Biochemist: A glutamate sits on a helix beside a largely hydrophobic strand in our target, a type IV Mrr restriction endonuclease domain-containing protein from unclassified Syntrophaceae. We start from a 90-residue minibinder.

Target: MREAMTEAEIHRLGVQIIRDELEREGWSILDINVNPKINPQIIARKNGTLGHVLIRTACHPKKGRIEDDYIIARCLEHASQLRAVCFFAGVRVSHAEASIRGEEQYMGTPIRGEGILVAYSGLEELRPEAVMTARGI

Starting binder: MNIYLIIPLPDEIREEMREMGLDPEIDYIVLYWNDDDPDSPSIVYIDHFLPDDPNPGEDYTEEQRKVIEIVRRFFEENRENFLELYRRLL

In silico complex, binder last:
Amino acid sequence: MREAMTEAEIHRLGVQIIRDELEREGWSILDINVNPKINPQIIARKNGTLGHVLIRTACHPKKGRIEDDYIIARCLEHASQLRAVCFFAGVRVSHAEASIRGEEQYMGTPIRGEGILVAYSGLEELRPEAVMTARGI
Amino acid sequence: MNIYLIIPLPDEIREEMREMGLDPEIDYIVLYWNDDDPDSPSIVYIDHFLPDDPNPGEDYTEEQRKVIEIVRRFFEENRENFLELYRRLL
């Protein structure tokens, strides 16, 4: 029986991909947590900079995003207390073969043991402006 | 944009590895590229969705080069589809 990947499996994959990306970019990984309710997911250091990385995944056509601004504000405060920079990585996951064939209705359902396509457009530094609501938006 | 295409190790490649005496412990092949030019993918072997060694400047064994060539040929046969997928993910 072909079975869809769970949200937890998809999130774990996204965290693993971002860890590998960070290591390739020269970051030393200090801590990893695959639970999206425990932020940050990755703590890493590069050239004296301590980074707290929030990671969210979603299936095609959606892209991972942080649930609400309160989470961002809390993570910024925590990172500031530790003199860390806070980053966000939004990840999109899709079924690879369906994507190659253009089968839109199946692209958003990755299957265990089948090809997976993961897209990621880089770390976004989170700043206090990210939690402002009516101002300047 | 960084794109990772994670595919199950094709049966043909798995059989060829066995003929060469290689252990097919890897479950997936990852094609990775991080610029606007998909002609320069990094080809890695992963166990459990993790990249292996992505250092393309290293000398590979003849057996490793043969496996890499098969995977590279797979990429070449699907190049336009990979470009289209890249544009859709934007």

How do they meet?

Structural biologist: All structures and binding outcomes here are computed by a model, not measured. That glutamate, the target's Glu21, hydrogen-bonds to binder Asn2 and Tyr4. The binder's first strand pairs with the target's through backbone hydrogen bonds, from Asn2 to Tyr120, Tyr4 to Val118 and Ile6 to Ile116. On the binder's second helix, Leu85 and Leu89 rest against target Ile100 and Leu117, respectively.

Biochemist: Substitutions are all in the binder, and each variant is compared with the incumbent, the best design so far. What do p.Tyr4Phe and p.Tyr32Arg do?

Structural biologist: The predicted effect is positive, making this the incumbent. Phe4 gives up tyrosine's hydrogen bond to Glu21 but lies against target Ile17, Glu21, Val118 and Tyr120. Binder Asn2 also loses its bond to Glu21. On the second strand, Tyr32 hardly reached the target, whereas Arg32 forms a salt bridge with Glu21, despite the target's Arg24 nearby. Either substitution could be responsible.

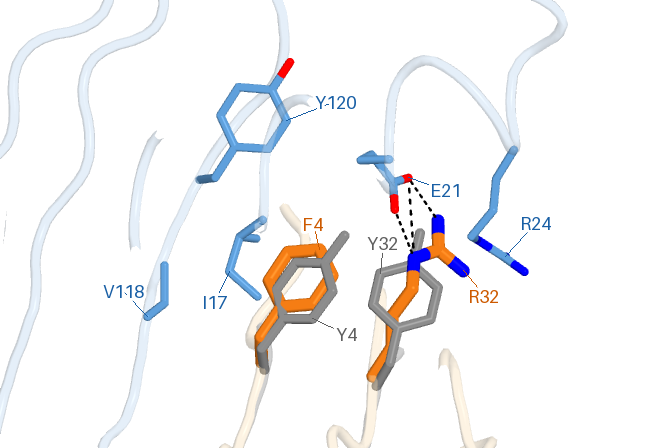
Substitutions p.Tyr4Phe and p.Tyr32Arg, old side chains gray and new orange, with target Ile17, Glu21, Arg24, Val118 and Tyr120 in blue. Only one of the repeated predictions is pictured each time, with dashes for its possible hydrogen bonds; only those that persist from model to model count as bonds in the text.

Biochemist: What about p.Ile7Val with p.Leu85Gln?

Structural biologist: The predicted effect is neutral, so the incumbent stays. Ile7 only grazed target Gly115, and valine makes no lasting contact. Gln85 keeps leucine's contact with target Ile100 while losing Leu117, suggesting that this helix position tolerates a polar side chain.

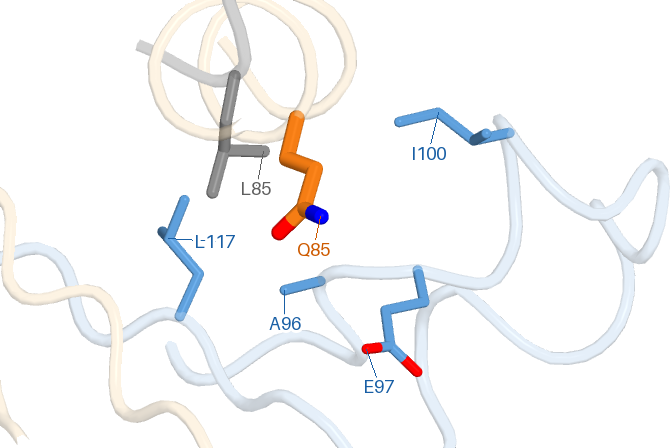
Substitution p.Leu85Gln near target Ala96, Glu97, Ile100 and Leu117.

Biochemist: And p.Ile6Val with p.Arg88Met?

Structural biologist: By the model, binding is about as likely as before. The shorter Val6 trades target Leu13 and Ile17 for Ile116 and preserves the strand pairing. Met88 still touches target Ile100 but lacks arginine's hydrogen bond to its backbone. Neither is kept.

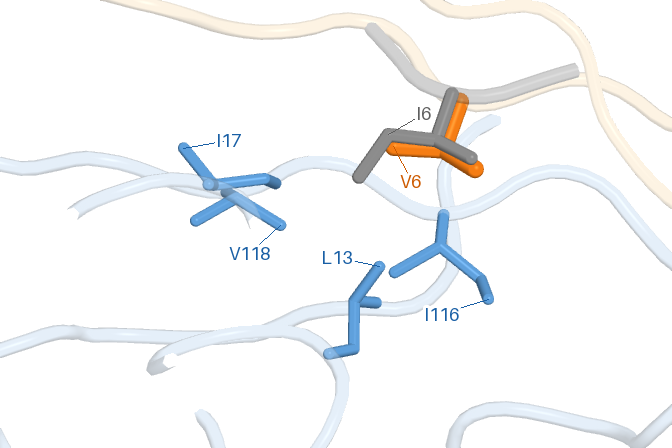
Substitution p.Ile6Val near target Leu13, Ile17, Ile116 and Val118.

Biochemist: How do p.Phe4Leu and p.Leu5Gly fare?

Structural biologist: This variant is less likely to bind, by the model, which cannot place it reliably. There are no new contacts to read, but the ring against target Ile17 and Val118 is gone, as is the side chain against Leu117. Glycine's flexibility may also loosen the pairing strand.

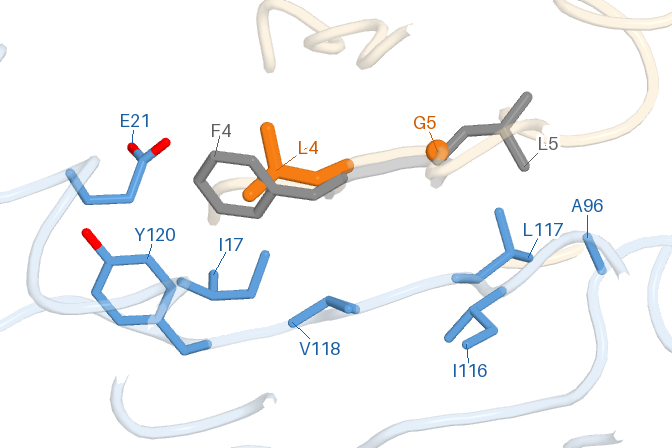
Substitutions p.Phe4Leu and p.Leu5Gly near target Ile17, Glu21, Leu117 and Val118.

Biochemist: Suppose we take p.Leu5Thr and p.His48Gln.

Structural biologist: The predicted effect is negative, and again the binder's position is uncertain. His48 sits in a loop with no stable target contact, so I suspect the loss of Leu5 against target Leu117. Threonine suits strands but offers less hydrophobic surface.

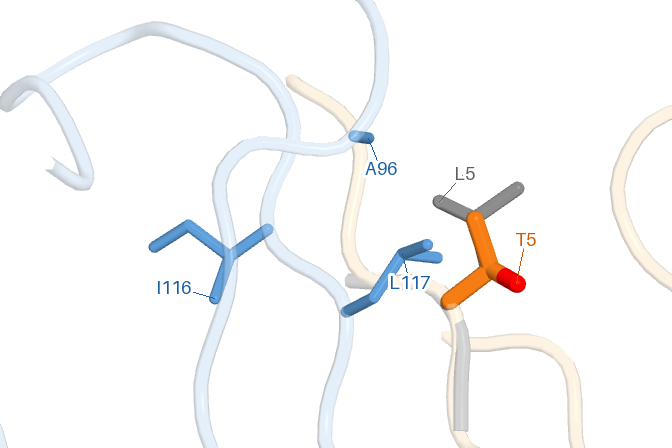
Substitution p.Leu5Thr near target Ala96, Ile116 and Leu117.

Biochemist: What comes of p.Ile46Pro with p.Leu89Ala?

Structural biologist: This one is much more likely to bind, by the model, and becomes the incumbent. Ala89 retains the contact with target Leu117, and its backbone gains a hydrogen bond to target Arg92. Binder Ile3 also reaches Ala119. A smaller side chain may let the helix end settle closer. Position 46 stays off the interface, but proline could stiffen its loop, so the credit cannot be divided.

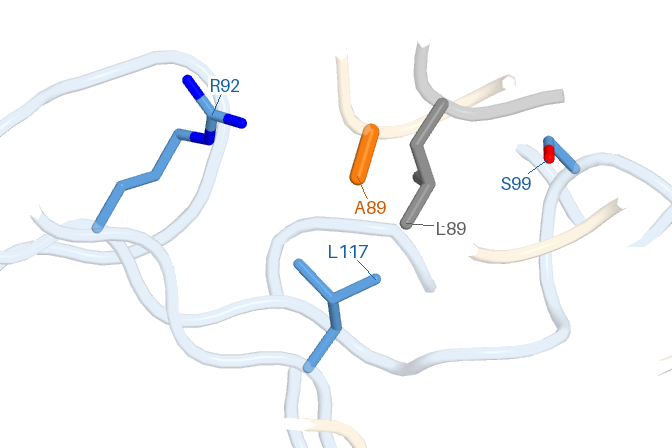
Substitution p.Leu89Ala near target Arg92, Ser99 and Leu117.

Biochemist: Then p.Arg88Ile and p.Ala89Ile?

Structural biologist: The predicted effect is strongly negative. Ile88 adds target Ser99 to its Ile100 contact, but Ile89 loses the bond to Arg92, and binder Ile3 leaves Leu117 and Ala119. Bulk at 89 may crowd this corner, and adjacent beta-branched residues suit a helix poorly.

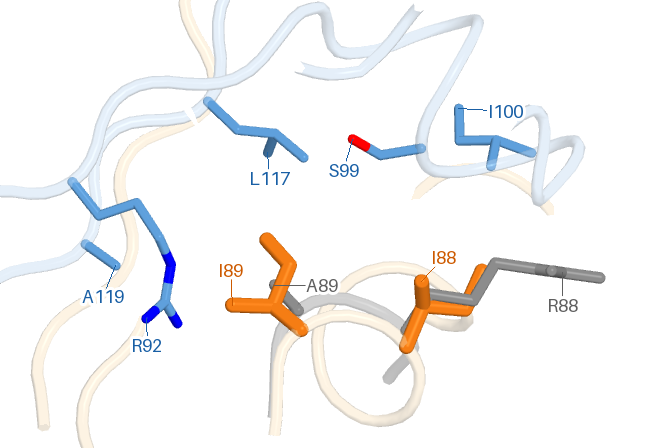
Substitutions p.Arg88Ile and p.Ala89Ile near target Arg92, Ser99, Ile100 and Leu117.

Biochemist: What happens with p.Phe4Asp and p.Ile6Leu?

Structural biologist: By the model, binding becomes far less likely. Leu6 touches target Leu13 and Ile116 just as isoleucine did. Asp4 keeps the backbone bond to Val118 but none of the ring's packing, and binder Arg32 loses its salt bridge. A carboxylate between hydrophobic residues and Glu21 is probably unwelcome.

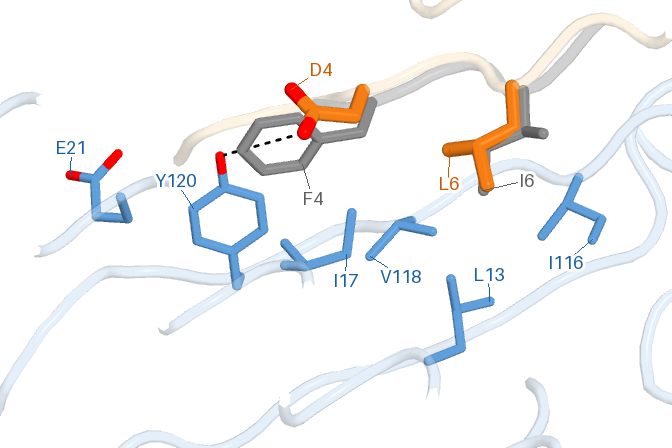
Substitutions p.Phe4Asp and p.Ile6Leu near target Leu13, Ile17, Glu21 and Val118.

Biochemist: And p.Ile6Leu paired with p.Arg32Val?

Structural biologist: The predicted effect is negative. Leu6 again preserves the contacts, while Val32 only brushes target Glu21 and Arg24. Binder Asn34 picks up a hydrogen bond to Glu21, apparently a poor replacement for the salt bridge, though leucine may carry a cost too.

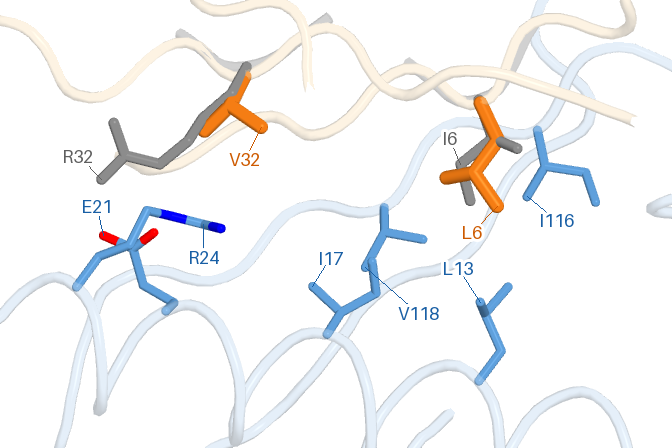
Substitutions p.Ile6Leu and p.Arg32Val near target Leu13, Glu21, Arg24 and Ile116.

Biochemist: Where do p.Leu5Asn and p.Ile6Ala leave us?

Structural biologist: With a variant less likely to bind, by the model. Position 5 makes only glancing contacts before and after, and Ala6 still meets target Leu13 and Ile116. Elsewhere, binder Ile3 loses Leu117 and Ala89 loses Arg92. Both new residues are weaker strand formers, which may unsettle the paired edge.

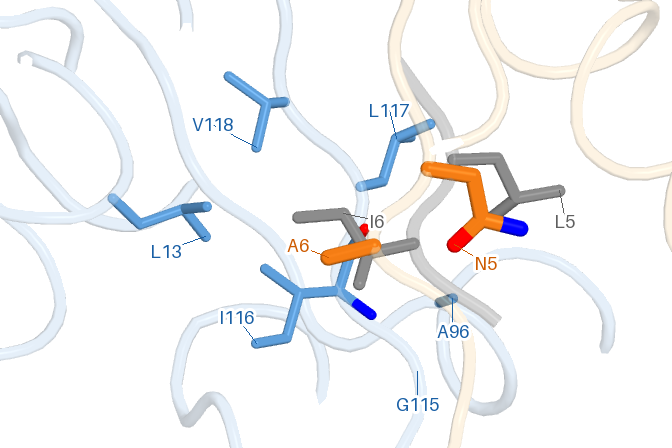
Substitutions p.Leu5Asn and p.Ile6Ala near target Leu13, Ala96, Ile116 and Leu117.

Biochemist: Consider p.Phe4Trp with p.Glu84Pro.

Structural biologist: Their predicted effect is negative. Trp4 hydrogen-bonds to target Glu21 and reaches Asp20, but loses phenylalanine's side-chain contact with Val118. Pro84 gives up a faint contact with target Ile100. The larger ring may fit less well, or proline may distort the binder's helix.

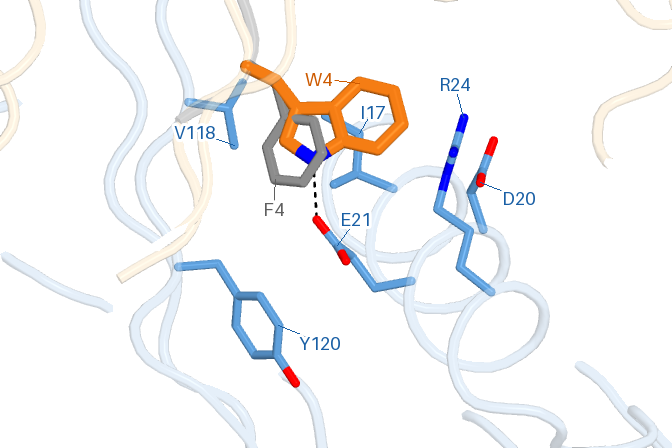
Substitution p.Phe4Trp near target Ile17, Asp20, Glu21 and Val118.

Biochemist: How about p.Leu5Asn with p.Leu85Phe?

Structural biologist: The model makes binding less likely. Asn5 now touches target Leu117, and Phe85 adds that residue to leucine's contacts with Ala96, Glu97 and Ile100. Binder Ile3 loses Leu117, however, so the newcomers may simply displace it. Both variants carrying Asn5 fall behind, which casts suspicion on it without isolating it.

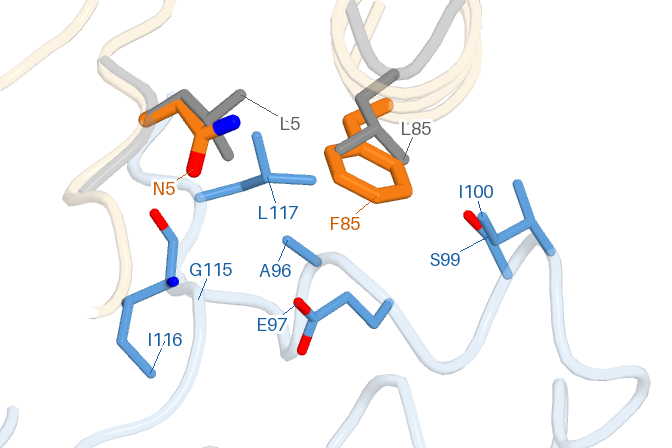
Substitutions p.Leu5Asn and p.Leu85Phe near target Ala96, Glu97, Ile100 and Leu117.

Biochemist: And p.Phe4Ile with p.Leu5Tyr?

Structural biologist: Here the predicted effect is negative. Ile4 keeps target Ile17 and Glu21 but exchanges packing against Val118 for Tyr120. Tyr5 engages Ala96, Gly115 and Leu117 more firmly than leucine did, while binder Ile3 again loses Leu117. Hydrophobicity alone seems insufficient, and shape probably matters.

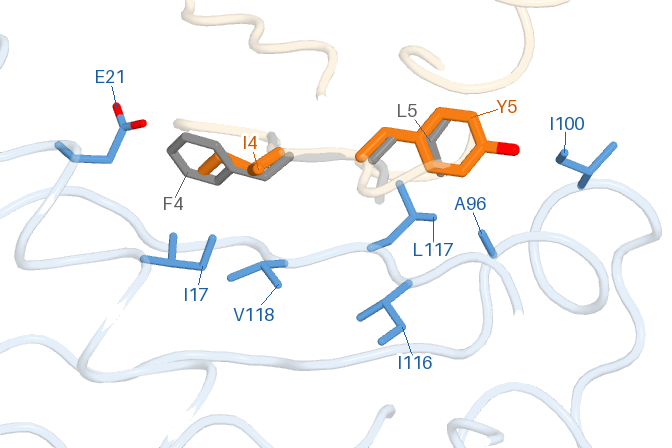
Substitutions p.Phe4Ile and p.Leu5Tyr near target Ile17, Ala96, Leu117 and Val118.

Biochemist: What of p.Phe4Asn with p.Pro8Val?

Structural biologist: It is far less likely to bind, by the model, with no dependable placement on the target. A small polar residue replaces the ring against target Ile17 and Val118, and the proline against Gly113 and Glu114 is gone. Either loss might explain it.

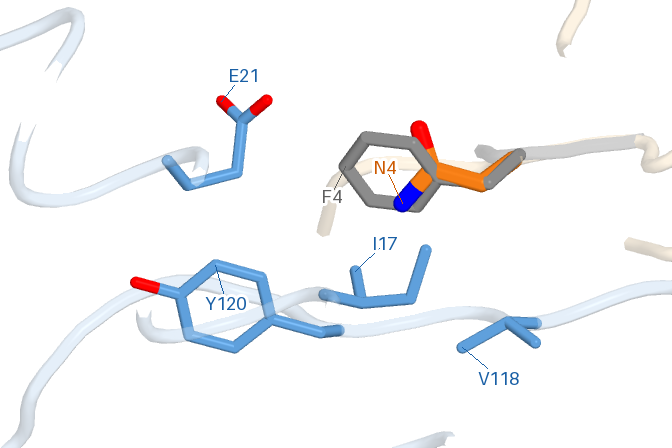
Substitution p.Phe4Asn, laid onto the earlier design's pose, near target Ile17, Glu21, Val118 and Tyr120.

Biochemist: What do p.Asn2Ile and p.Ile3Glu do?

Structural biologist: The predicted effect is positive, and this takes over as incumbent. Ile2 keeps the backbone bond to target Tyr120 and adds side-chain packing against it, plausibly helped by isoleucine's preference for strands. Glu3 still touches Leu117 and Ala119, presumably through its methylene groups. Binder Leu5 settles against Leu117 and Ile6 against Ile17. Ala89 loses its bond to Arg92, so that bond appears dispensable.

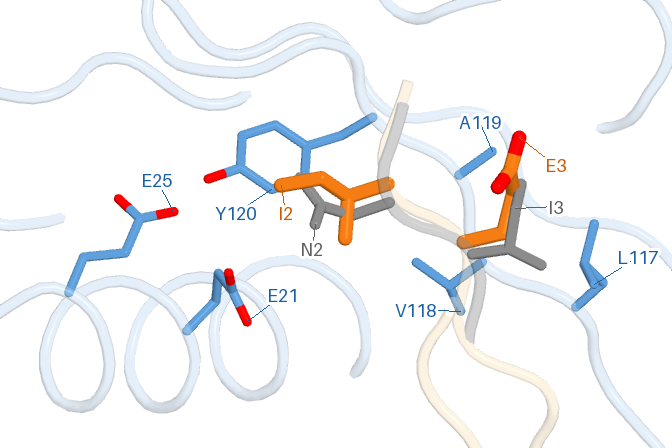
Substitutions p.Asn2Ile and p.Ile3Glu near target Glu21, Leu117, Ala119 and Tyr120.

Biochemist: And p.Ile6Val with p.Asp47Ala?

Structural biologist: The model sees essentially no change, and the incumbent stands. Val6 stays paired with target Ile116 but withdraws from Leu13 and Ile17. Ala47 removes a loop charge near the target's like-charged Glu23. These effects may cancel, or both may be small.

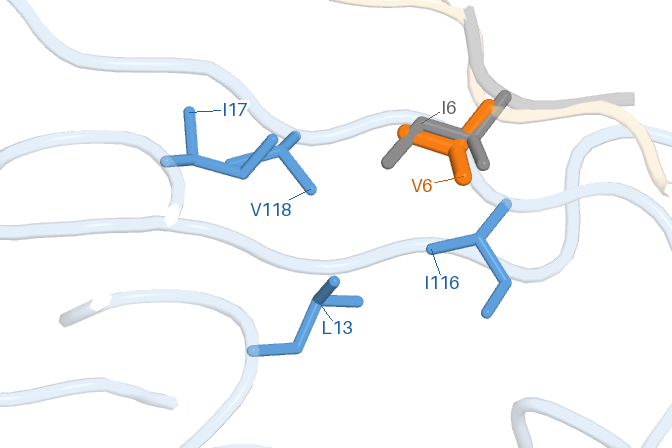
Substitution p.Ile6Val near target Leu13, Ile17, Ile116 and Val118.

Biochemist: How do p.Pro8Ser and p.Pro51Ser fare?

Structural biologist: The predicted effect is sharply negative. Ser8 exchanges proline's packing against target Glu114 for a hydrogen bond to the backbone of Gly113. Along the strand, binder Met1, Glu3 and Ile6 lose Tyr120, Leu117 and Ile17, respectively. Pro8 may hold the strand's end in shape, although loop position 51, which makes no lasting target contact, could matter through the fold.

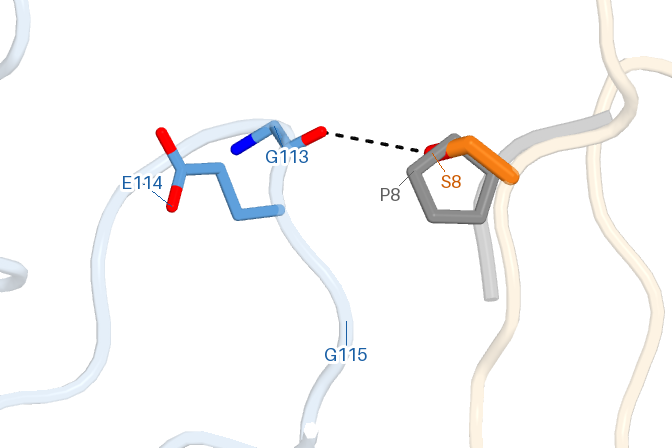
Substitution p.Pro8Ser near target Gly113, Glu114 and Gly115.

Biochemist: Which design comes out best overall?

Structural biologist: The one carrying p.Asn2Ile, p.Ile3Glu, p.Tyr4Phe, p.Tyr32Arg, p.Ile46Pro and p.Leu89Ala. By the model, it is much more likely to bind than the start, and its interface is predicted with confidence.

Final binder: MIEFLIIPLPDEIREEMREMGLDPEIDYIVLRWNDDDPDSPSIVYPDHFLPDDPNPGEDYTEEQRKVIEIVRRFFEENRENFLELYRRAL

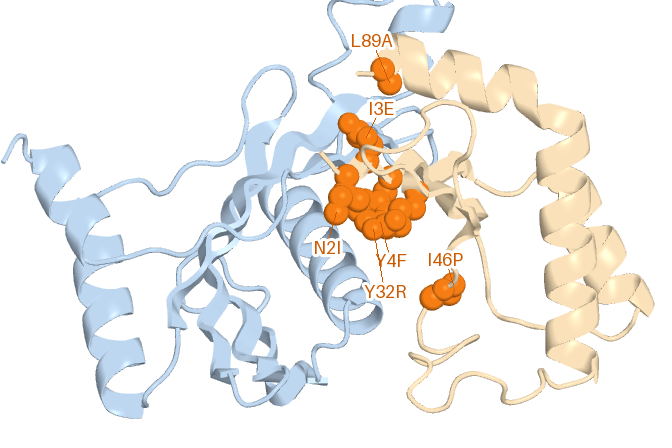
The final complex, target pale blue and binder pale orange, with side chains that differ from the start as orange spheres.

Biochemist: So what does this target want from a binder?

Structural biologist: The predictions favor a strand paired with target Ile116, Val118 and Tyr120 through binder positions 6, 4 and 2. Substitutions came in pairs, so individual preferences are inferences. They point to isoleucine at 2 against Tyr120, phenylalanine at 4 against Ile17 and Val118, leucine at 5 against Leu117, isoleucine or valine at 6, and proline at 8 beside Glu114. Position 3 accepts glutamate.

Around that strand, they favor arginine at 32 to pair with Glu21, and a helix covering Ile100 and Leu117 with a small residue at 89, accompanied by proline in the loop at 46. Positions 85 and 88 allow some variety. They disfavor small polar residues at 4 and 5, glycine in the strand, bulk at 89 and removal of the prolines, even when the change brings a new contact.